Client: The target is a TfoX/Sxy family protein from Bacillaceae, possibly a single domain of it: MSAEEKYNQIAEQLKVTENASKGSMFGAKCIKINRKVFAMFFKDEMVFKLPPERQQQVLALEGVHHFEPMPGRPMKDWISVPHQGQWEELALEALNFIKVNA

The starting minibinder has 66 residues: SKAEELLKKLNPKMRKLFKKALKMIKEGKSADEVFQEMIDNPPQTEEEEKMEDEIHKVVKELLAKQ

The two are predicted to dock like this:
Amino acid sequence: MSAEEKYNQIAEQLKVTENASKGSMFGAKCIKINRKVFAMFFKDEMVFKLPPERQQQVLALEGVHHFEPMPGRPMKDWISVPHQGQWEELALEALNFIKVNA
Amino acid sequence: SKAEELLKKLNPKMRKLFKKALKMIKEGKSADEVFQEMIDNPPQTEEEEKMEDEIHKVVKELLAKQ
Repeated sequence: MSAEEKYNQIAEQLKVTENASKGSMFGAKCIKINRKVFAMFFKDEMVFKLPPERQQQVLALEGVHHFEPMPGRPMKDWISVPHQGQWEELALEALNFIKVNA
Repeated sequence: SKAEELLKKLNPKMRKLFKKALKMIKEGKSADEVFQEMIDNPPQTEEEEKMEDEIHKVVKELLAKQ
């Protein structure tokens, strides 16, 4: 399954199960809960807004890095993850984080 | 300028958002603060989504010049 196909699958699952919605941000696909973006699809990776503790744990994984919508300009609290196997868990974690901290 | 030309094409809601983004850039706000403001003010129509795409292009250019 391609990265984009996996993203589309996750976005549809969350629309049905969590009442999430699809959107666009910076020309990238994104997923929202209560009008707030919690996940994006960018350059074949998914990007998540995560709690500080989870950011540190996830950043320890190979290839995981802060999201840079512009080269050299990392966004605080937004973590880009290349590993498709982690995406479903992280998407739900990000959704719940934004939903609680709205 | 590109910013002035874009302002003429935006509806009132998107124009207000773009002006705020421009002000934040002038004040030296970081890229993530500007993008967060835009995330907090999402488009509500397909037309506004297209306007937002244009706003993002100009904002990215201005932030890159810092």

Which site are we considering?

Consultant: A patch of target strands and loops. It offers hydrophobic side chains, including Met25, Phe26, Val37, Pro69, Met70, Met75 and Trp78, alongside basic ones such as Lys32, Arg35 and Arg73. All structures and outcomes here come from computational comparisons, not measurements. The starting binder is our first baseline, and it has no reliably predicted position on the target.

Client: What's the predicted binding outcome of Gln44Leu in the binder?

Consultant: No meaningful shift. This loop residue trades an amide for a hydrophobic side chain, but the binder's placement stays uncertain, so the baseline stands.

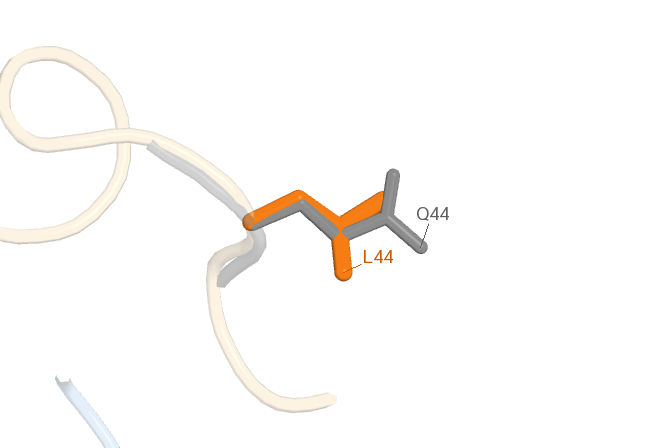
Gln44Leu has no target residue close enough to draw; close-ups show the old side chain in gray, the new in orange and target residues in blue. Throughout, dashed lines are the polar contacts of just the one model drawn; the text counts only contacts that most of the models share.

Client: Does the Ala64Ser mutant gain or lose affinity?

Consultant: Neither; predicted affinity is about unchanged. Adding a hydroxyl in helix 4 leaves no dependable contacts to interpret.

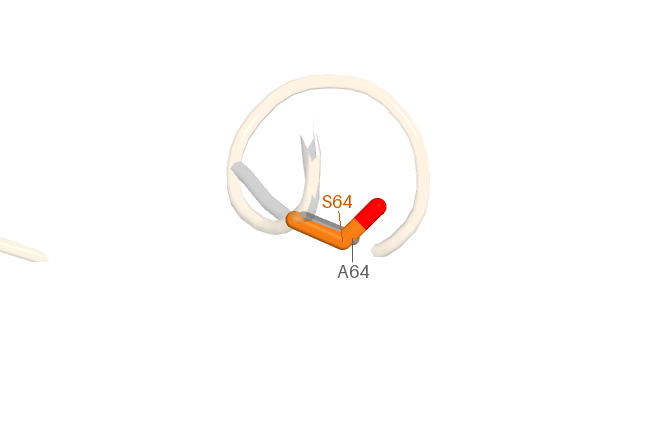
Ala64Ser, with no target residue near enough to show.

Client: Tell me plainly whether Ile39Val helps or harms.

Consultant: Neither, really, as modelled. The helix 3 side chain loses a carbon, and the binder still finds no settled position.

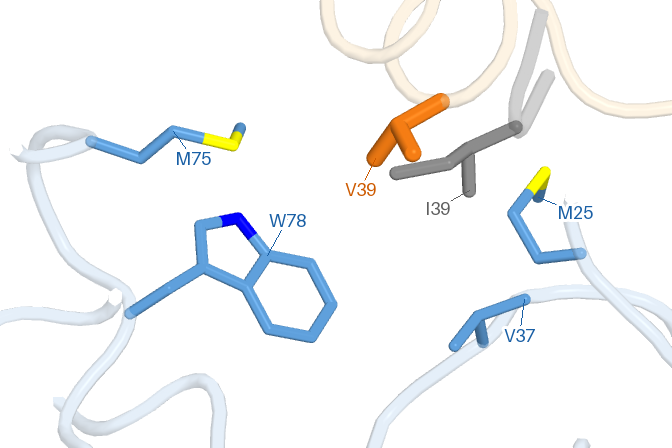
Ile39Val, with target Met25, Val37, Met75 and Trp78.

Client: Is binding lower or higher after Gln66Asp?

Consultant: Essentially the same, by prediction. A negative charge on the binder's terminal residue leaves the docking unresolved.

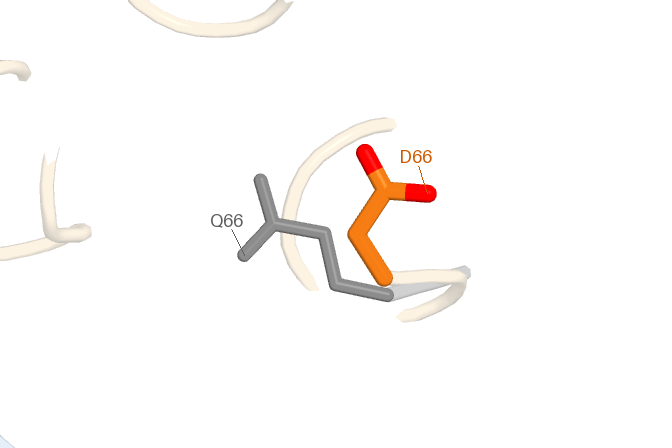
Gln66Asp, with no target residue within drawing range.

Client: Is Ala64Val better, worse or the same as the baseline?

Consultant: About the same in computed binding. The valine is bulkier and more hydrophobic, but makes no consistent contact with the target.

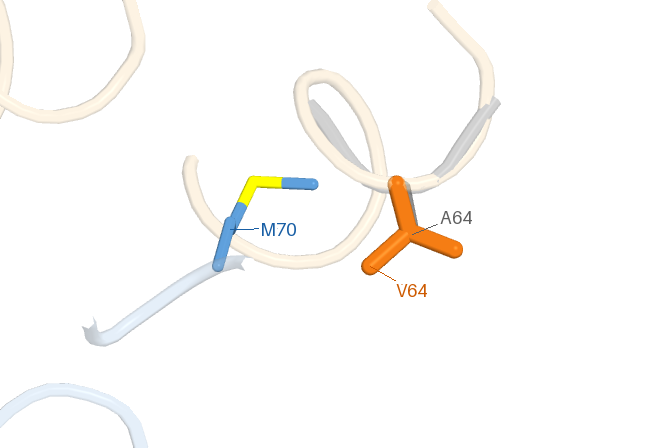
Ala64Val, with target Met70.

Client: Does binding go down after Gln66Ser?

Consultant: No, it's expected to stay level. A small polar residue at the terminus does no more to place the binder than aspartate does. The starting sequence remains the baseline.

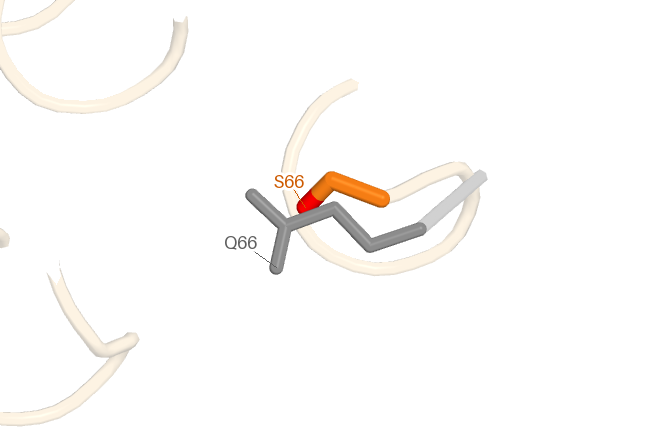
Gln66Ser, with no target residue close enough to appear.

Client: What's the outcome of Phe35Leu?

Consultant: A large predicted improvement. The binder now has a defined position, with Leu35 in helix 3 nestled against target Phe26, Met70 and Met75. Leucine is still hydrophobic, but smaller and more flexible, so it probably fits where the rigid ring cannot. That is an inference, since phenylalanine gives no reliable arrangement for comparison. This mutant becomes the baseline.

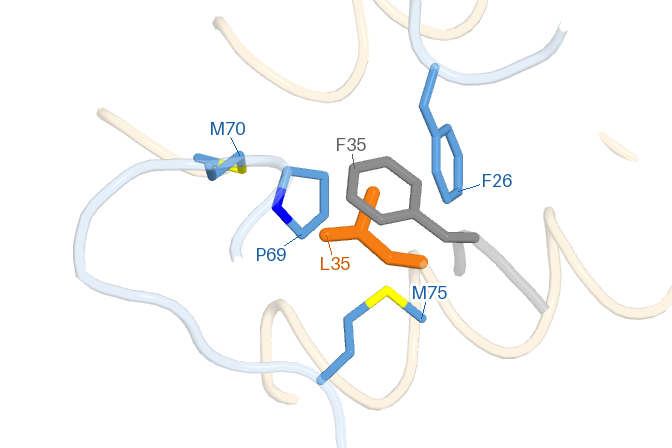
Phe35Leu, with target Phe26, Pro69, Met70 and Met75.

Client: Does Gln36Arg gain or lose affinity against that baseline?

Consultant: It's predicted to lose a great deal. Gln36, in helix 3, rests against target Met75 and hydrogen-bonds to target Trp78. With arginine, the binder's placement becomes uncertain. A long cation may be a poor substitute for that neutral amide.

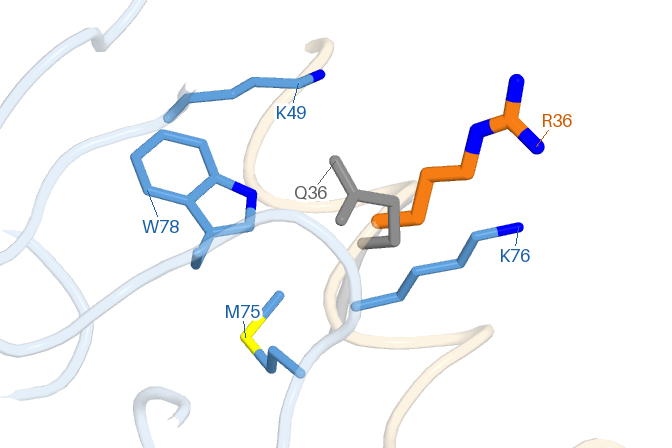
Gln36Arg, with target Lys49, Met75, Lys76 and Trp78.

Client: Does Gln36Lys help or harm?

Consultant: It harms predicted binding severely, and the defined docking is lost again. Neither lysine nor arginine can accept a hydrogen bond from a tryptophan ring, as glutamine can, and both bring positive charge near target Lys49 and Lys76. Either could explain the two results. Gln36 stays.

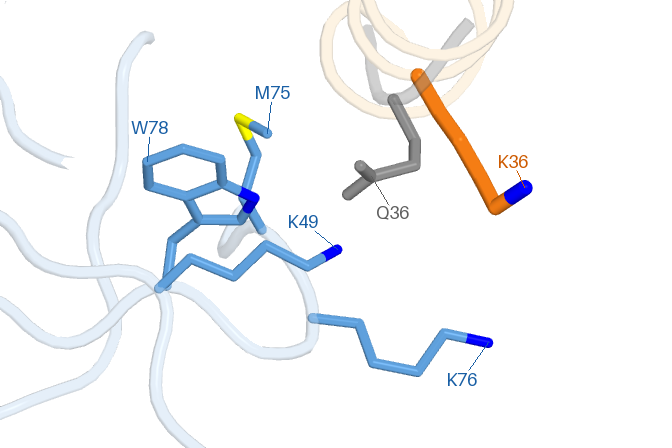
Gln36Lys, with target Lys49, Met75, Lys76 and Trp78.

Client: Is binding lower or higher after Glu49Leu?

Consultant: Far lower, as computed. Glu49, in helix 4, lies against target Gly23 and hydrogen-bonds to both the backbone and side chain of target Ser24. Leucine's side chain can form neither bond, which probably explains why the binder no longer settles.

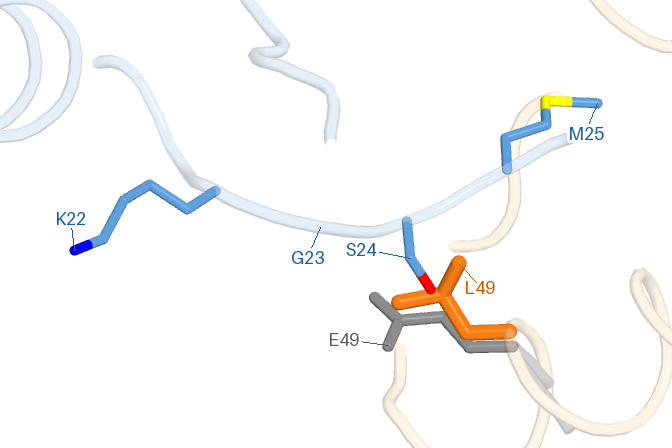
Glu49Leu, with target Lys22, Gly23, Ser24 and Met25.

Client: Is Gln44Glu better, worse or the same?

Consultant: Worse, in the prediction. Gln44 leans on target Arg35 and hydrogen-bonds to its backbone. Glutamate keeps the packing and forms a salt bridge with Arg35, but gives up the backbone bond. Binder Asp40 also loses its backbone hydrogen bond to target Lys36, and the hydrophobic contacts rearrange. The new charge pair apparently doesn't make up for those losses, so we keep glutamine.

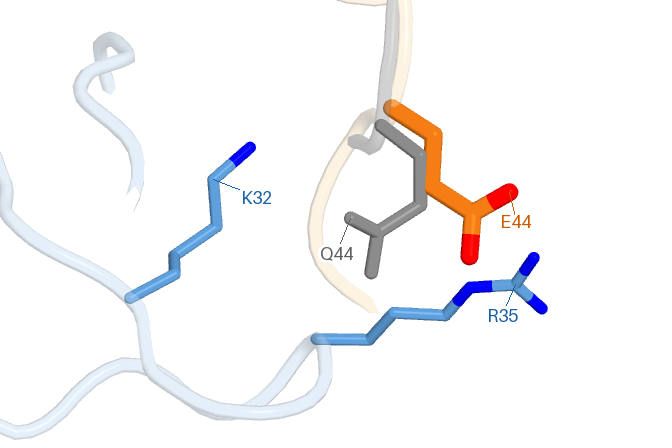
Gln44Glu, with target Lys32 and Arg35.

Client: Does binding go down after Ile39Lys?

Consultant: Yes, it's predicted to fall sharply. In this baseline, Ile39 sits among target Met25, Phe26, Val37 and Trp78. Lysine leaves no trustworthy docking, probably because burying a charge among those side chains is costly. The earlier valine result doesn't show that this position is tolerant, since that binder has no defined interface to disturb.

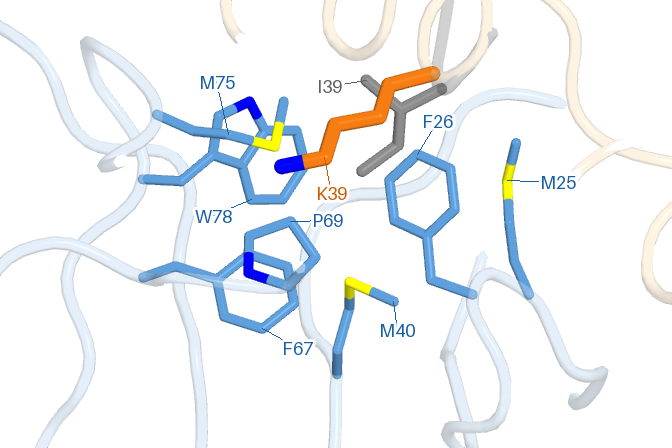
Ile39Lys, with target residues including Met25, Phe26, Met75 and Trp78.

Client: What's the binding outcome of Asp32Asn?

Consultant: A large predicted reduction. Asp32, in helix 3, hydrogen-bonds to the backbone of target Lys76. Asparagine instead contacts target Pro69 and Met70 and bonds to the backbone of Met70 and Arg73. The binder shifts, separating its Leu35 from Met70 and its Ala31 from Arg73. Despite the new bonds, the amide seems to hold the helix less favorably than the carboxylate does.

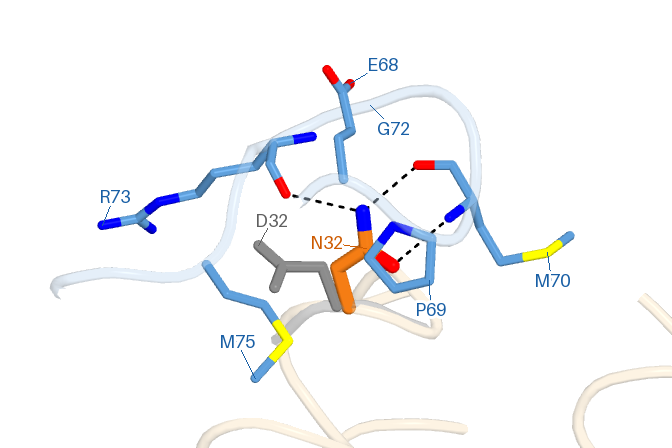
Asp32Asn, with target residues including Pro69, Met70, Arg73 and Met75.

Client: Does the Glu49Asp mutant gain or lose affinity?

Consultant: It loses heavily, as modelled. Aspartate gives up the contacts with target Gly23 and Ser24 and forms a salt bridge with target Arg35 as the binder moves. Binder Glu52 gains one with target Lys32, but Asp32 loses its bond to target Lys76. Together with the leucine result, this suggests that position 49 needs both glutamate's polar tip and its reach.

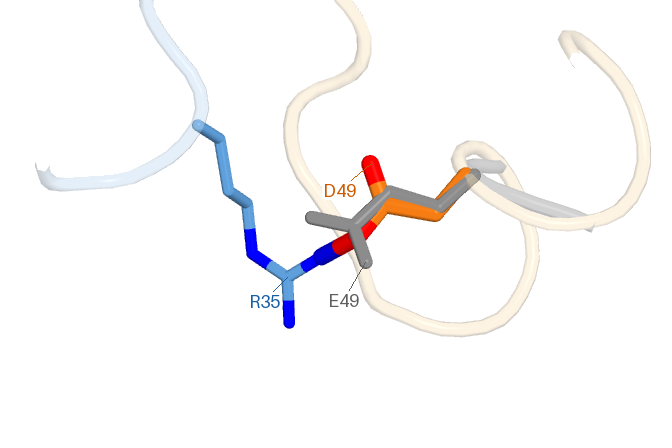
Glu49Asp, with target Arg35.

Client: Does Glu52Asp help or harm?

Consultant: It harms predicted binding. Glu52, in helix 4, lies along target Met25 and hydrogen-bonds to the backbone of target Phe26. Aspartate keeps the Met25 contact but loses the bond, probably by falling short. Binder Ile39 also exchanges target Met25 and Val37 for Met40 and Met75. The baseline still carries only Phe35Leu.

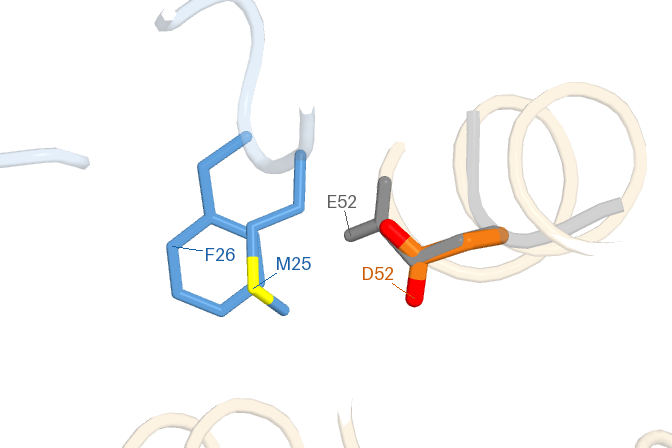
Glu52Asp, with target Met25 and Phe26.

Client: Is binding lower or higher after His56Phe?

Consultant: Higher, by prediction. His56, in helix 4, touches target Phe26. Phenylalanine keeps that contact and also reaches target Pro69. The larger, nonpolar ring probably covers this hydrophobic surface better, and the mutant becomes the baseline.

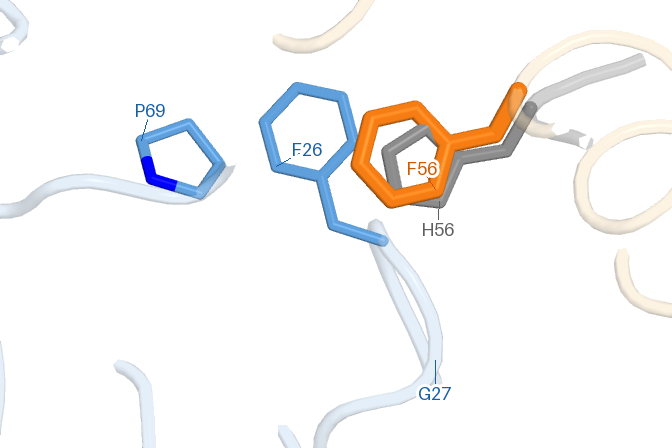
His56Phe, with target Phe26, Gly27 and Pro69.

Client: Which design is best overall?

Consultant: The one carrying Phe35Leu and His56Phe. It has a confidently modelled interface and far better predicted binding than the start. Its sequence is: SKAEELLKKLNPKMRKLFKKALKMIKEGKSADEVLQEMIDNPPQTEEEEKMEDEIFKVVKELLAKQ

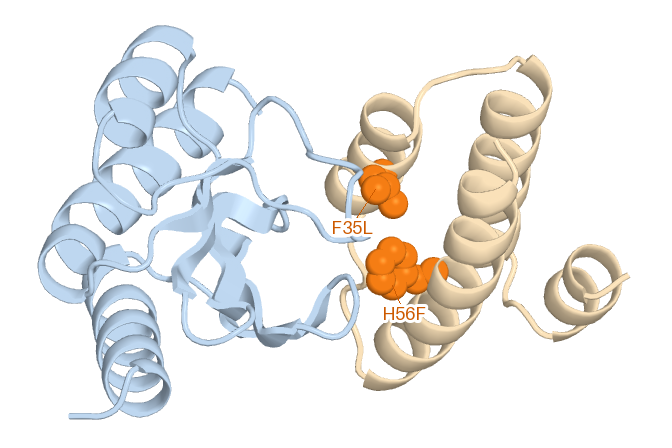
The final complex, with the target in pale blue, the binder in pale orange and the side chains that differ from the start as orange spheres.

Client: What does this target want from a binder?

Consultant: The predictions favor a fitted hydrophobic center. Binder Leu35, Ile39 and Phe56 all meet target Phe26, and between them cover target Met25, Val37, Pro69, Met75 and Trp78. Size depends on position: leucine is preferred to phenylalanine at 35, while phenylalanine is preferred to histidine at 56. Binder Met38, Lys60 and Leu63 add packing, though no mutant tests them.

Around that center, they favor polar side chains of the right length and bonding ability. On the binder, that means aspartate at 32 for the target's Lys76 backbone, glutamine at 36 for its Trp78, glutamine at 44 for its Arg35 backbone, and glutamates at 49 and 52 for its Ser24 and Phe26 backbone.

They disfavor positive charge at binder positions 36 and 39, leucine at 49, shortening either glutamate, and swapping acid and amide at 32 or 44. On this basic surface, a new salt bridge looks like a poor trade when it costs hydrogen bonds to the target's backbone.